Mutating a nanobody against an archaeal DUF86 protein

The target is a DUF86 domain-containing protein from Archaea, modelled with this sequence: MAKGEKDKMIDADYLKGRIKEVRESIKELNKFVSKPFDMLTPYEKYAIRYQIIILAEALGSLCLHVAIEEFGYEANSYAECFKYMEEKGLLNTKELIKIVRLRNLLVHRYWIIDDLKIYEAIKEDFESVEELLKNIEERYGIR

The starting nanobody, numbered sequentially along its chain, is: DVQLQASGGGSVQAGGSLRLSCVASQNVNTFSATGWYRQVPGSQRERVALIAFRRIHYAGSVEGRFTISRDNAKNSIYLQMNNLKPEDSAVYYCRALLSDSYWGQGTQVTVSS

Structure prediction before any mutation:
């Protein structure tokens, strides 16, 4: 290790805030995809896009914090961080990596957005994300 | 994409000081982590100083001598390097971490005995 003795300092208030953001975004996304796609207004489609970005950022920031402060690991991307956390037994990465890929599409390639494909991608439940949040809450005594 | 431009390197005698600057193309308070790394030829890039969320981390070899800071109004990250030693000689890179990692082009620091 290039640094001295590991200085583990989890910021529980920071994690709590990110967890709240994740749960709120999932709640909003579940509300929107409970309607058939053809019944979504253009504003609801924009709201879905926004919530995916918020969700990915909150998940990424949460995982980066844990990786750095608990394990001293500096990932080069959210996806790399999720894979590292899976190796540590804290999450299953498949759904989380899909969320980050959707976020990257929305931020970097907005001109090729297909809202139907986005809708279909997020219509599945978010159980693996909730499992991550519960694992983090249990691990660090949050709640 | 984030662009980073590092500057402030140069040659200095042991015991001297340098201040590195890194100007980002966006507001630096939006980064999940940001910091300074250094590399000598043939070695892996190593962390020197990191601002992660609300904490600052330093490599043990530079703690007490180096200070990282940021100026959100100028989109800038700084590394104040005091009491420089020959082993501090390296190319210094700034980094911004969001969904991906972004690196500056590097600035050479050379410390003579």
């Amino acid at each position: 290790m290039a640094k001295g003795e590991k200085d583990k300092m989890i910021d529980a208030d920071y994690l709590k805030g990110r967890i709240k953001e994740v749960r709120e975004s999932i709640k909003e996304l579940n509300k929107f995809v409970s309607k058939p796609f053809d019944m979504l207004t253009p504003y609801e489609k924009y709201a879905i896009r926004y919530q995916i970005i918020i969700l990915a950022e909150a998940l990424g920031s949460l995982c980066l914090h844990v990786a750095i402060e608990e394990f001293g690991y500096e990932a080069n991307s959210y996806a790399e961080c999720f894979k590292y956390m899976e190796e540590k037994g804290l999450l299953n990465t498949k759904e989380l990596i899909k969320i980050v890929r959707l976020r990257n599409l929305l931020v970097h390639r907005y001109w090729i957005i297909d809202d139907l494909k986005i809708y279909e991608a997020i219509k599945e439940d978010f159980e693996s994300v909730e499992e991550l949040l519960k694992n983090i809450e249990e691990r660090y005594g949050i709640r | 994409d984030v662009q980073l431009q590092a500057s402030g390197g140069g040659s200095v005698q042991a015991g001297g000081s340098l201040r590195l600057s890194c100007v980002a193309s966006q507001n630096v308070n939006t980064f999940s982590a940001t910091g300074w790394y250094r590399q000598v030829p043939g070695s892996q890039r190593e962390r020197v100083a990191l601002i992660a969320f609300r904490r600052i981390h330093y490599a043990g070899s530079v703690e007490g001598r180096f200070t990282i800071s940021r100026d959100n109004a100028k989109n800038s990250i700084y590394l104040q390097m005091n009491n420089l030693k020959p082993e501090d000689s390296a190319v210094y890179y700034c980094r911004a971490l969001l969904s991906d990692s972004y690196w500056g082009q590097g600035t050479q620091v050379t410390v003579s005995s």

All structures here are computed, and every effect on binding comes from a calculation on the modelled interface rather than from an experiment.

What happens with R95V, in the nanobody's CDR3? The starting design, our first parent, has no reliable placement on the target, so R95 has no known partners. Predicted binding is weaker with valine. The mutant cannot be placed either, so contacts cannot say why losing this long, positive side chain matters.

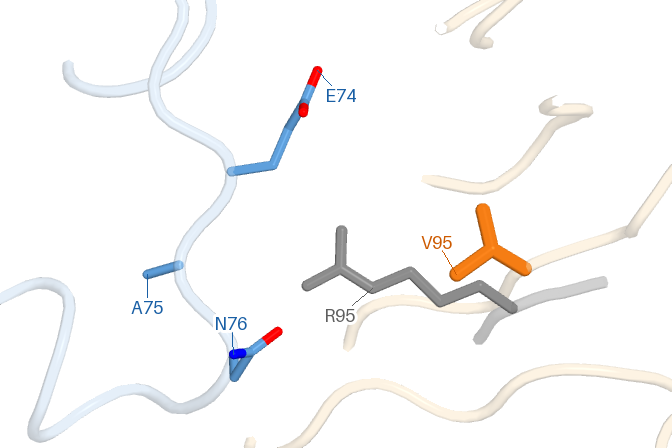
R95V near target E74, A75 and N76, with the old side chain gray, the new one orange and target residues blue, as in all the close-ups. Throughout, dashed lines are the polar contacts of just the one model drawn; a bond that most other predictions lack is treated as absent in the text.

What about R55E, which reverses a charge in CDR2? The contacts of R55 are likewise unknown. The mutation is expected to reduce affinity, and the binding mode remains uncertain. An acid may be unwelcome here, though there is no trustworthy structure to show it.

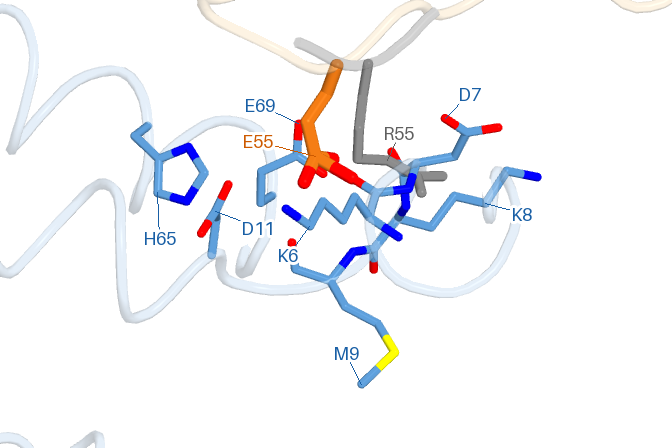
R55E, with target residues including D7, M9, D11 and E69.

How does an aromatic ring fare at the same position, in R55F? Compared again with the starting arginine, phenylalanine gives a poorer predicted binder, still without a dependable pose. Both replacements remove the positive charge, which suggests that something arginine offers is useful here.

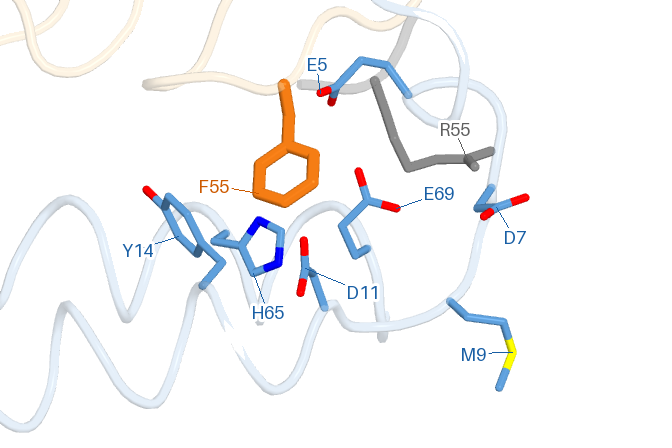
R55F, with target residues including D7, M9, Y14 and E69.

What does L97T do in CDR3? It trades a leucine with no established partners for a smaller, polar residue that branches close to the backbone. This is expected to hurt binding. The model again settles on no clear arrangement, leaving the cause open.

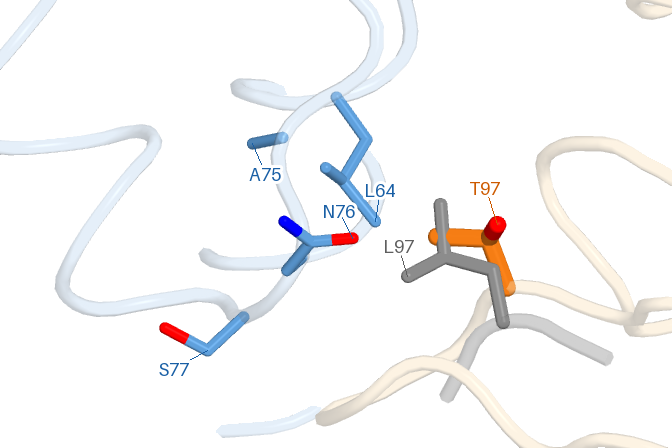
L97T, with target L64, A75, N76 and S77.

What if H57R in CDR2 and L97Q in CDR3 are made together? Neither old residue has contacts we can trust. The pair is expected to enhance affinity, and this mutant becomes the parent. The nanobody now takes a credible position, with R57 forming a salt bridge to target E69 and Q97 resting against target L64. Arginine complements the acid, while glutamine's methylene groups can lie against a leucine. Either mutation, or both, could be responsible for the gain.

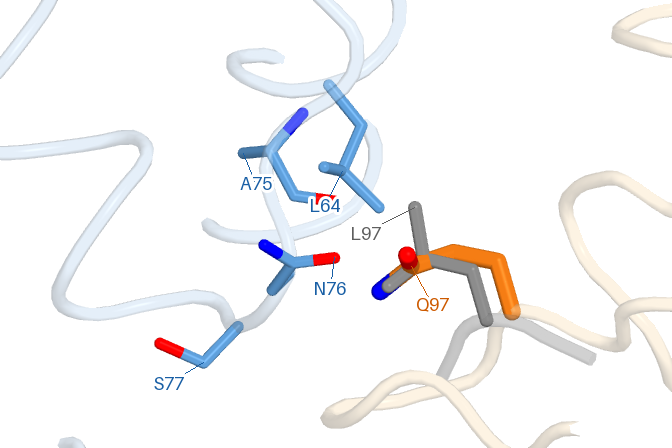
L97Q, one of the two mutations, with target L64, A75, N76 and S77.

How does the new parent respond to D100G? In CDR3, D100 only grazes target N76 and S77. Glycine is predicted to be damaging, and the pose becomes uncertain. Such light contact hardly explains the loss. The aspartate may help shape the loop, which glycine would leave more flexible.

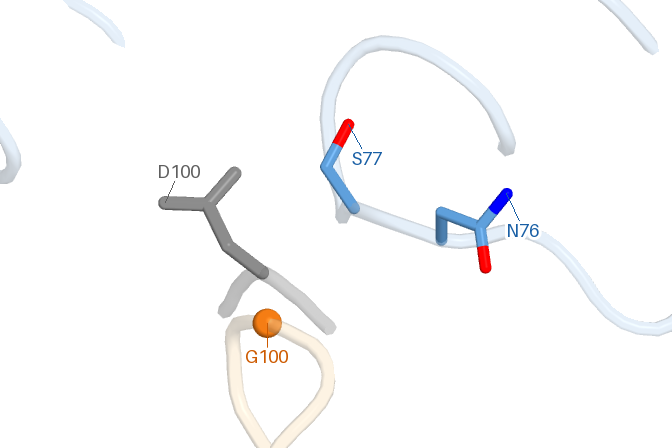
D100G, with target N76 and S77.

What comes of combining R54E with S101P? In CDR2, R54 makes a salt bridge with target D11. In CDR3, S101 sits against target N76 and shares a backbone-to-backbone hydrogen bond with it. Predicted binding is much weaker, and no convincing pose survives. Glutamate could repel D11, while proline has no backbone NH to donate and restricts the loop's shape. Both are plausible causes, and this mutant cannot separate them.

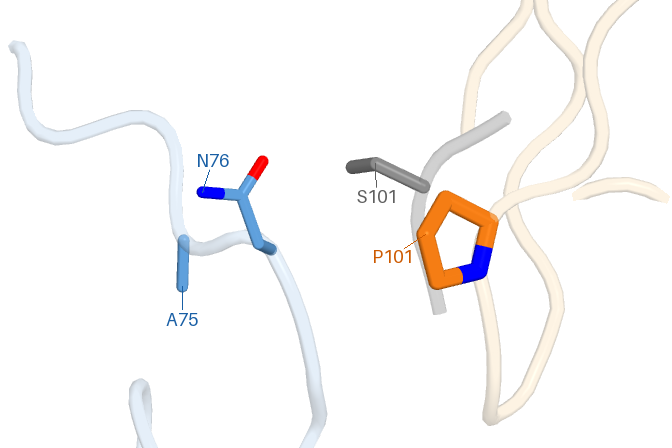
S101P, one of the two mutations, with target A75 and N76.

What is the effect of R57Y? The parent's R57 pairs with target E69. Tyrosine is expected to reduce affinity sharply, and the model loses its hold on the binding mode. A tyrosine can donate a hydrogen bond, but its neutral, rigid ring is probably a poor substitute for arginine's charged tip.

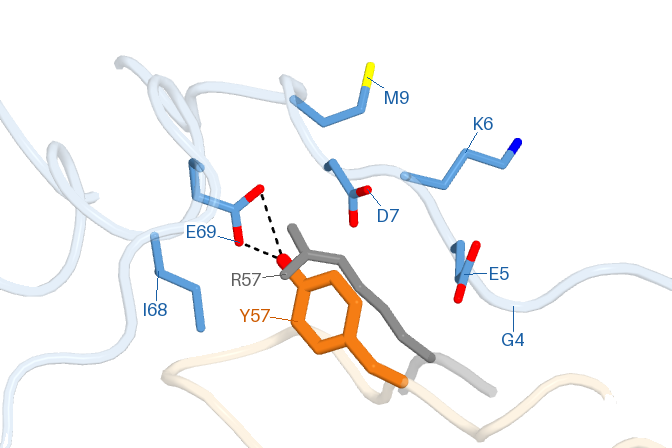
R57Y, with target residues including D7, M9, I68 and E69.

What about L50K, at the base of CDR2? L50 just brushes target E74, so the mutation puts a positive charge near an acid. The result is a far poorer predicted binder that cannot be placed reliably. That faint contact does not account for it. Perhaps leucine supports the nanobody's own packing, or lysine sheds water here without finding a good partner.

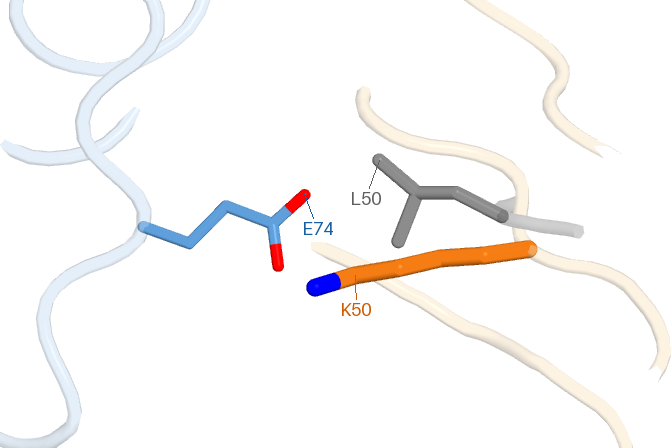
L50K, with target E74.

How does L98P play out in CDR3? L98 makes only glancing contact with target L64 and Y78. Proline is predicted to be very damaging, leaving the pose unresolved. With so little direct contact to lose, the likelier problem is that its ring forces the loop into an unsuitable backbone shape.

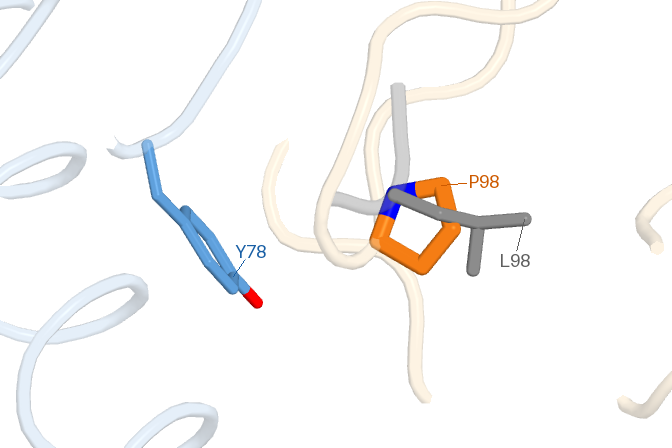
L98P, with target Y78.

Is R57K any different from the parent? It keeps the positive charge of the arginine that bridges to target E69. Predicted binding is much weaker, with no settled pose. Since lysine and tyrosine both fall well short, charge alone seems insufficient. Arginine's reach and its flat guanidinium group, which can offer a carboxylate two hydrogen bonds, may be what counts.

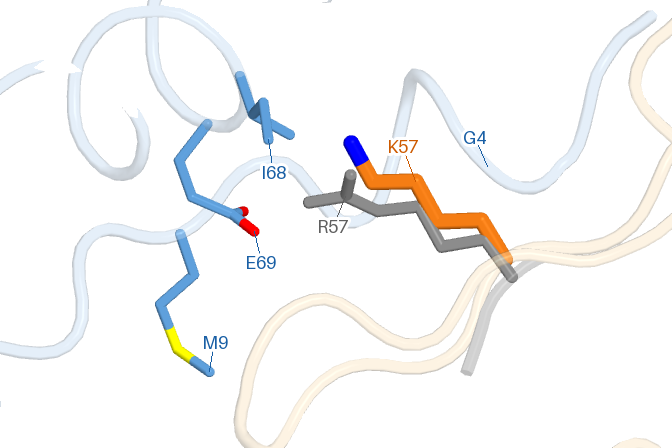
R57K, with target G4, M9, I68 and E69.

What does D100T bring? Here threonine replaces the aspartate that skims target N76 and S77. The mutation is expected to hurt binding, and the placement turns doubtful. Glycine and threonine differ greatly in flexibility, yet both trail the parent. That points to aspartate's own charge or hydrogen bonding, although its target contacts do not reveal the role.

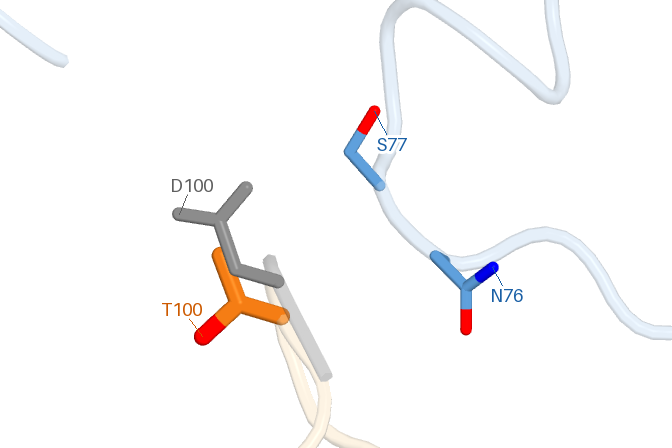
D100T, with target N76 and S77.

What happens when S101A removes a single hydroxyl? S101 leans on target N76, and their backbones are hydrogen bonded. Alanine is predicted to be advantageous, and the mutant takes over as parent. A101 keeps both interactions, and the nanobody's R95 gains a hydrogen bond to N76. The hydroxyl appears dispensable, and removing it may let this part of CDR3 settle more snugly. Unlike the proline tried earlier, alanine leaves an ordinary backbone.

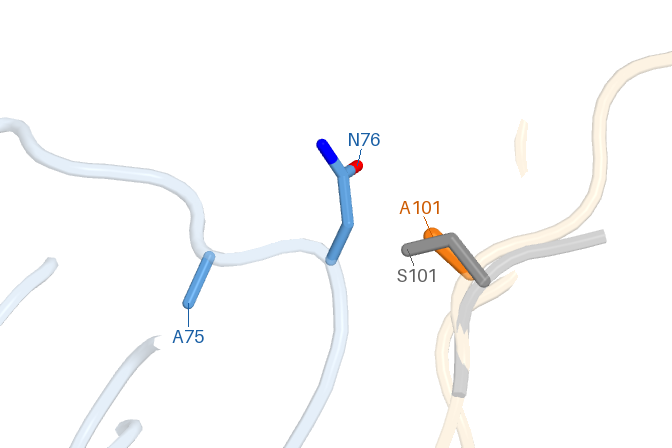
S101A, with target A75 and N76.

How does S99K fare, two residues away? S99 lies against target Y78, makes a backbone-to-backbone hydrogen bond with it, and also hydrogen bonds to target R103. Lysine is expected to reduce affinity greatly, and the complex is no longer modelled with confidence. A long, positive side chain probably crowds a spot suited to serine and brings like charge close to R103.

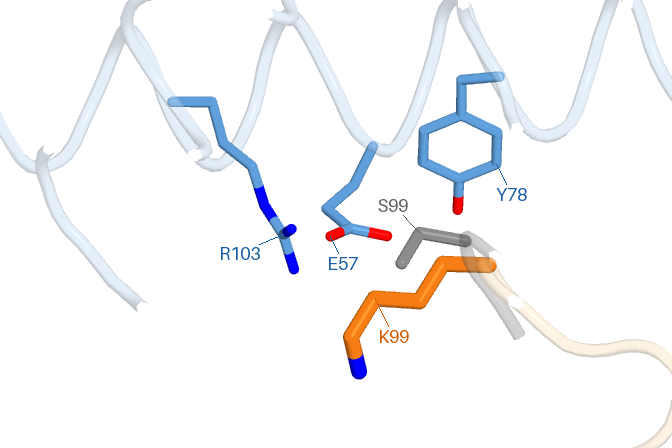
S99K, with target E57, Y78 and R103.

What about F53E together with D100G? F53, in CDR2, nestles among target Y14, L64, H65 and I68, while D100 has only its light contact with N76 and S77. This is a far poorer predicted binder, with no reliable pose. A carboxylate would be costly to bury on the largely nonpolar patch that phenylalanine covers. However, D100G was already unfavorable in the previous parent, and F53E is never tested alone, so its share is uncertain.

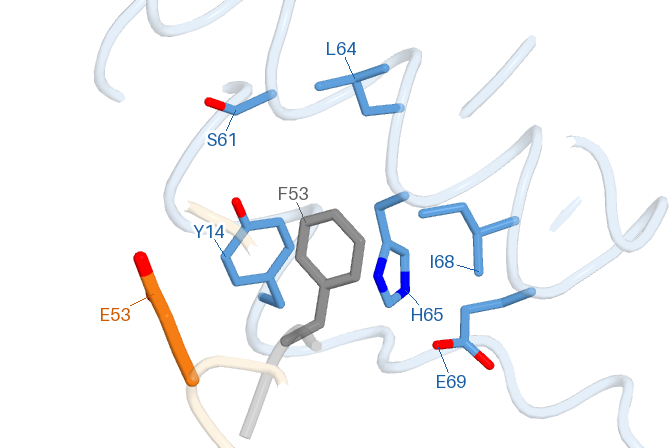
F53E, with the mutant laid onto the parent's pose, among target Y14, S61, L64, H65, I68 and E69.

What does S32Y do in CDR1? The small serine scarcely reaches target L64. Tyrosine is expected to enhance affinity greatly, and this mutant becomes the parent. Y32 presses against target S61, L64 and Y78 and forms hydrogen bonds with target E57 and Y78. It seems to fill space that serine left empty, with the ring covering nonpolar surface and the hydroxyl finding polar partners.

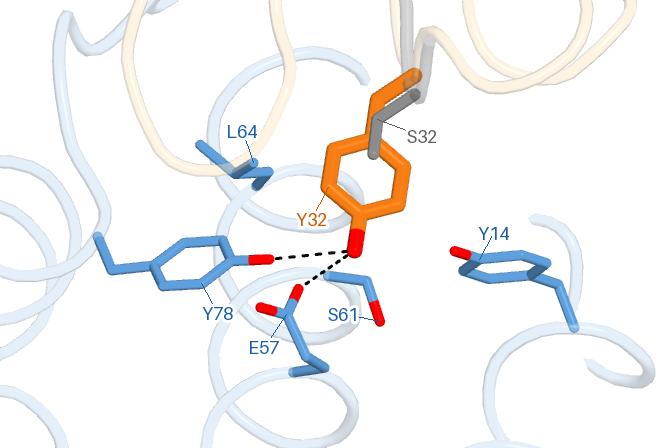
S32Y, with target Y14, E57, S61, L64 and Y78.

What is the effect of R54H? R54 holds the salt bridge to target D11. Histidine is predicted to be tolerated, with binding about unchanged, and the parent is kept. H54 makes no consistent contact with the target, but the nanobody's R55 picks up a hydrogen bond to the backbone of target M9. That bond may offset the loss, or the bridge to D11 may have contributed little.

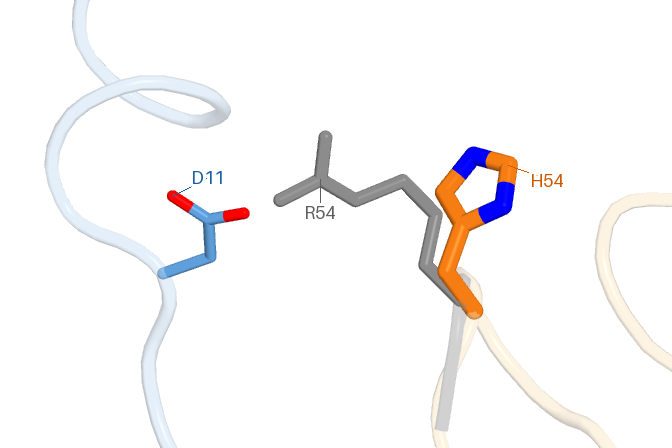
R54H, with target D11.

The best design carries S32Y, H57R, L97Q and S101A. Its predicted binding is much stronger than that of the starting nanobody, and its interface is modelled with confidence. Its sequence is: DVQLQASGGGSVQAGGSLRLSCVASQNVNTFYATGWYRQVPGSQRERVALIAFRRIRYAGSVEGRFTISRDNAKNSIYLQMNNLKPEDSAVYYCRAQLSDAYWGQGTQVTVSS

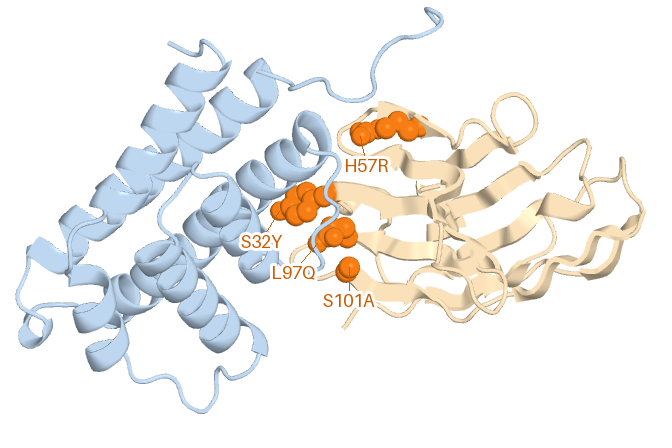
The final complex, with the target pale blue, the nanobody pale orange and the side chains that differ from the start as orange spheres.

So what does this target want? The predictions favor aromatic side chains against the helical surface around its L64. Nanobody Y32 has the clearest support, combining packing with hydrogen bonds to target E57 and Y78. Nanobody F53 covers target Y14, L64, H65 and I68, and Q97 adds contact with L64, although neither has its contribution isolated.

Around that patch, the predictions favor arginines facing the target's acids. Nanobody R57 pairs with target E69, and even lysine is a poor stand-in. In the final model, nanobody R55 bridges to target D7 and E69 and lies against M9. Nanobody R95 bridges to target E74 and hydrogen bonds to N76 and the backbone of A75. Those contacts offer a plausible explanation for the early losses at 55 and 95. Framework residues Y37 and R47, never mutated here, also engage target E74. Nanobody R54 pairs with target D11 but looks more negotiable, since histidine does about as well.

In CDR3, the predictions favor small residues where the two backbones meet: serine at 99 beside target Y78 and R103, and alanine at 101 beside target N76. They argue against proline at 98, lysine at 50 or 99, and giving up the aspartate at 100. Acids at 53 or 54 and proline at 101 are also suspect, though they appear only in double mutants. A light contact is no guide by itself to what can be changed: nanobody L50, L98, D100 and S32 all touch the target only faintly, yet only the tyrosine at 32 is predicted to improve on the residue it replaces.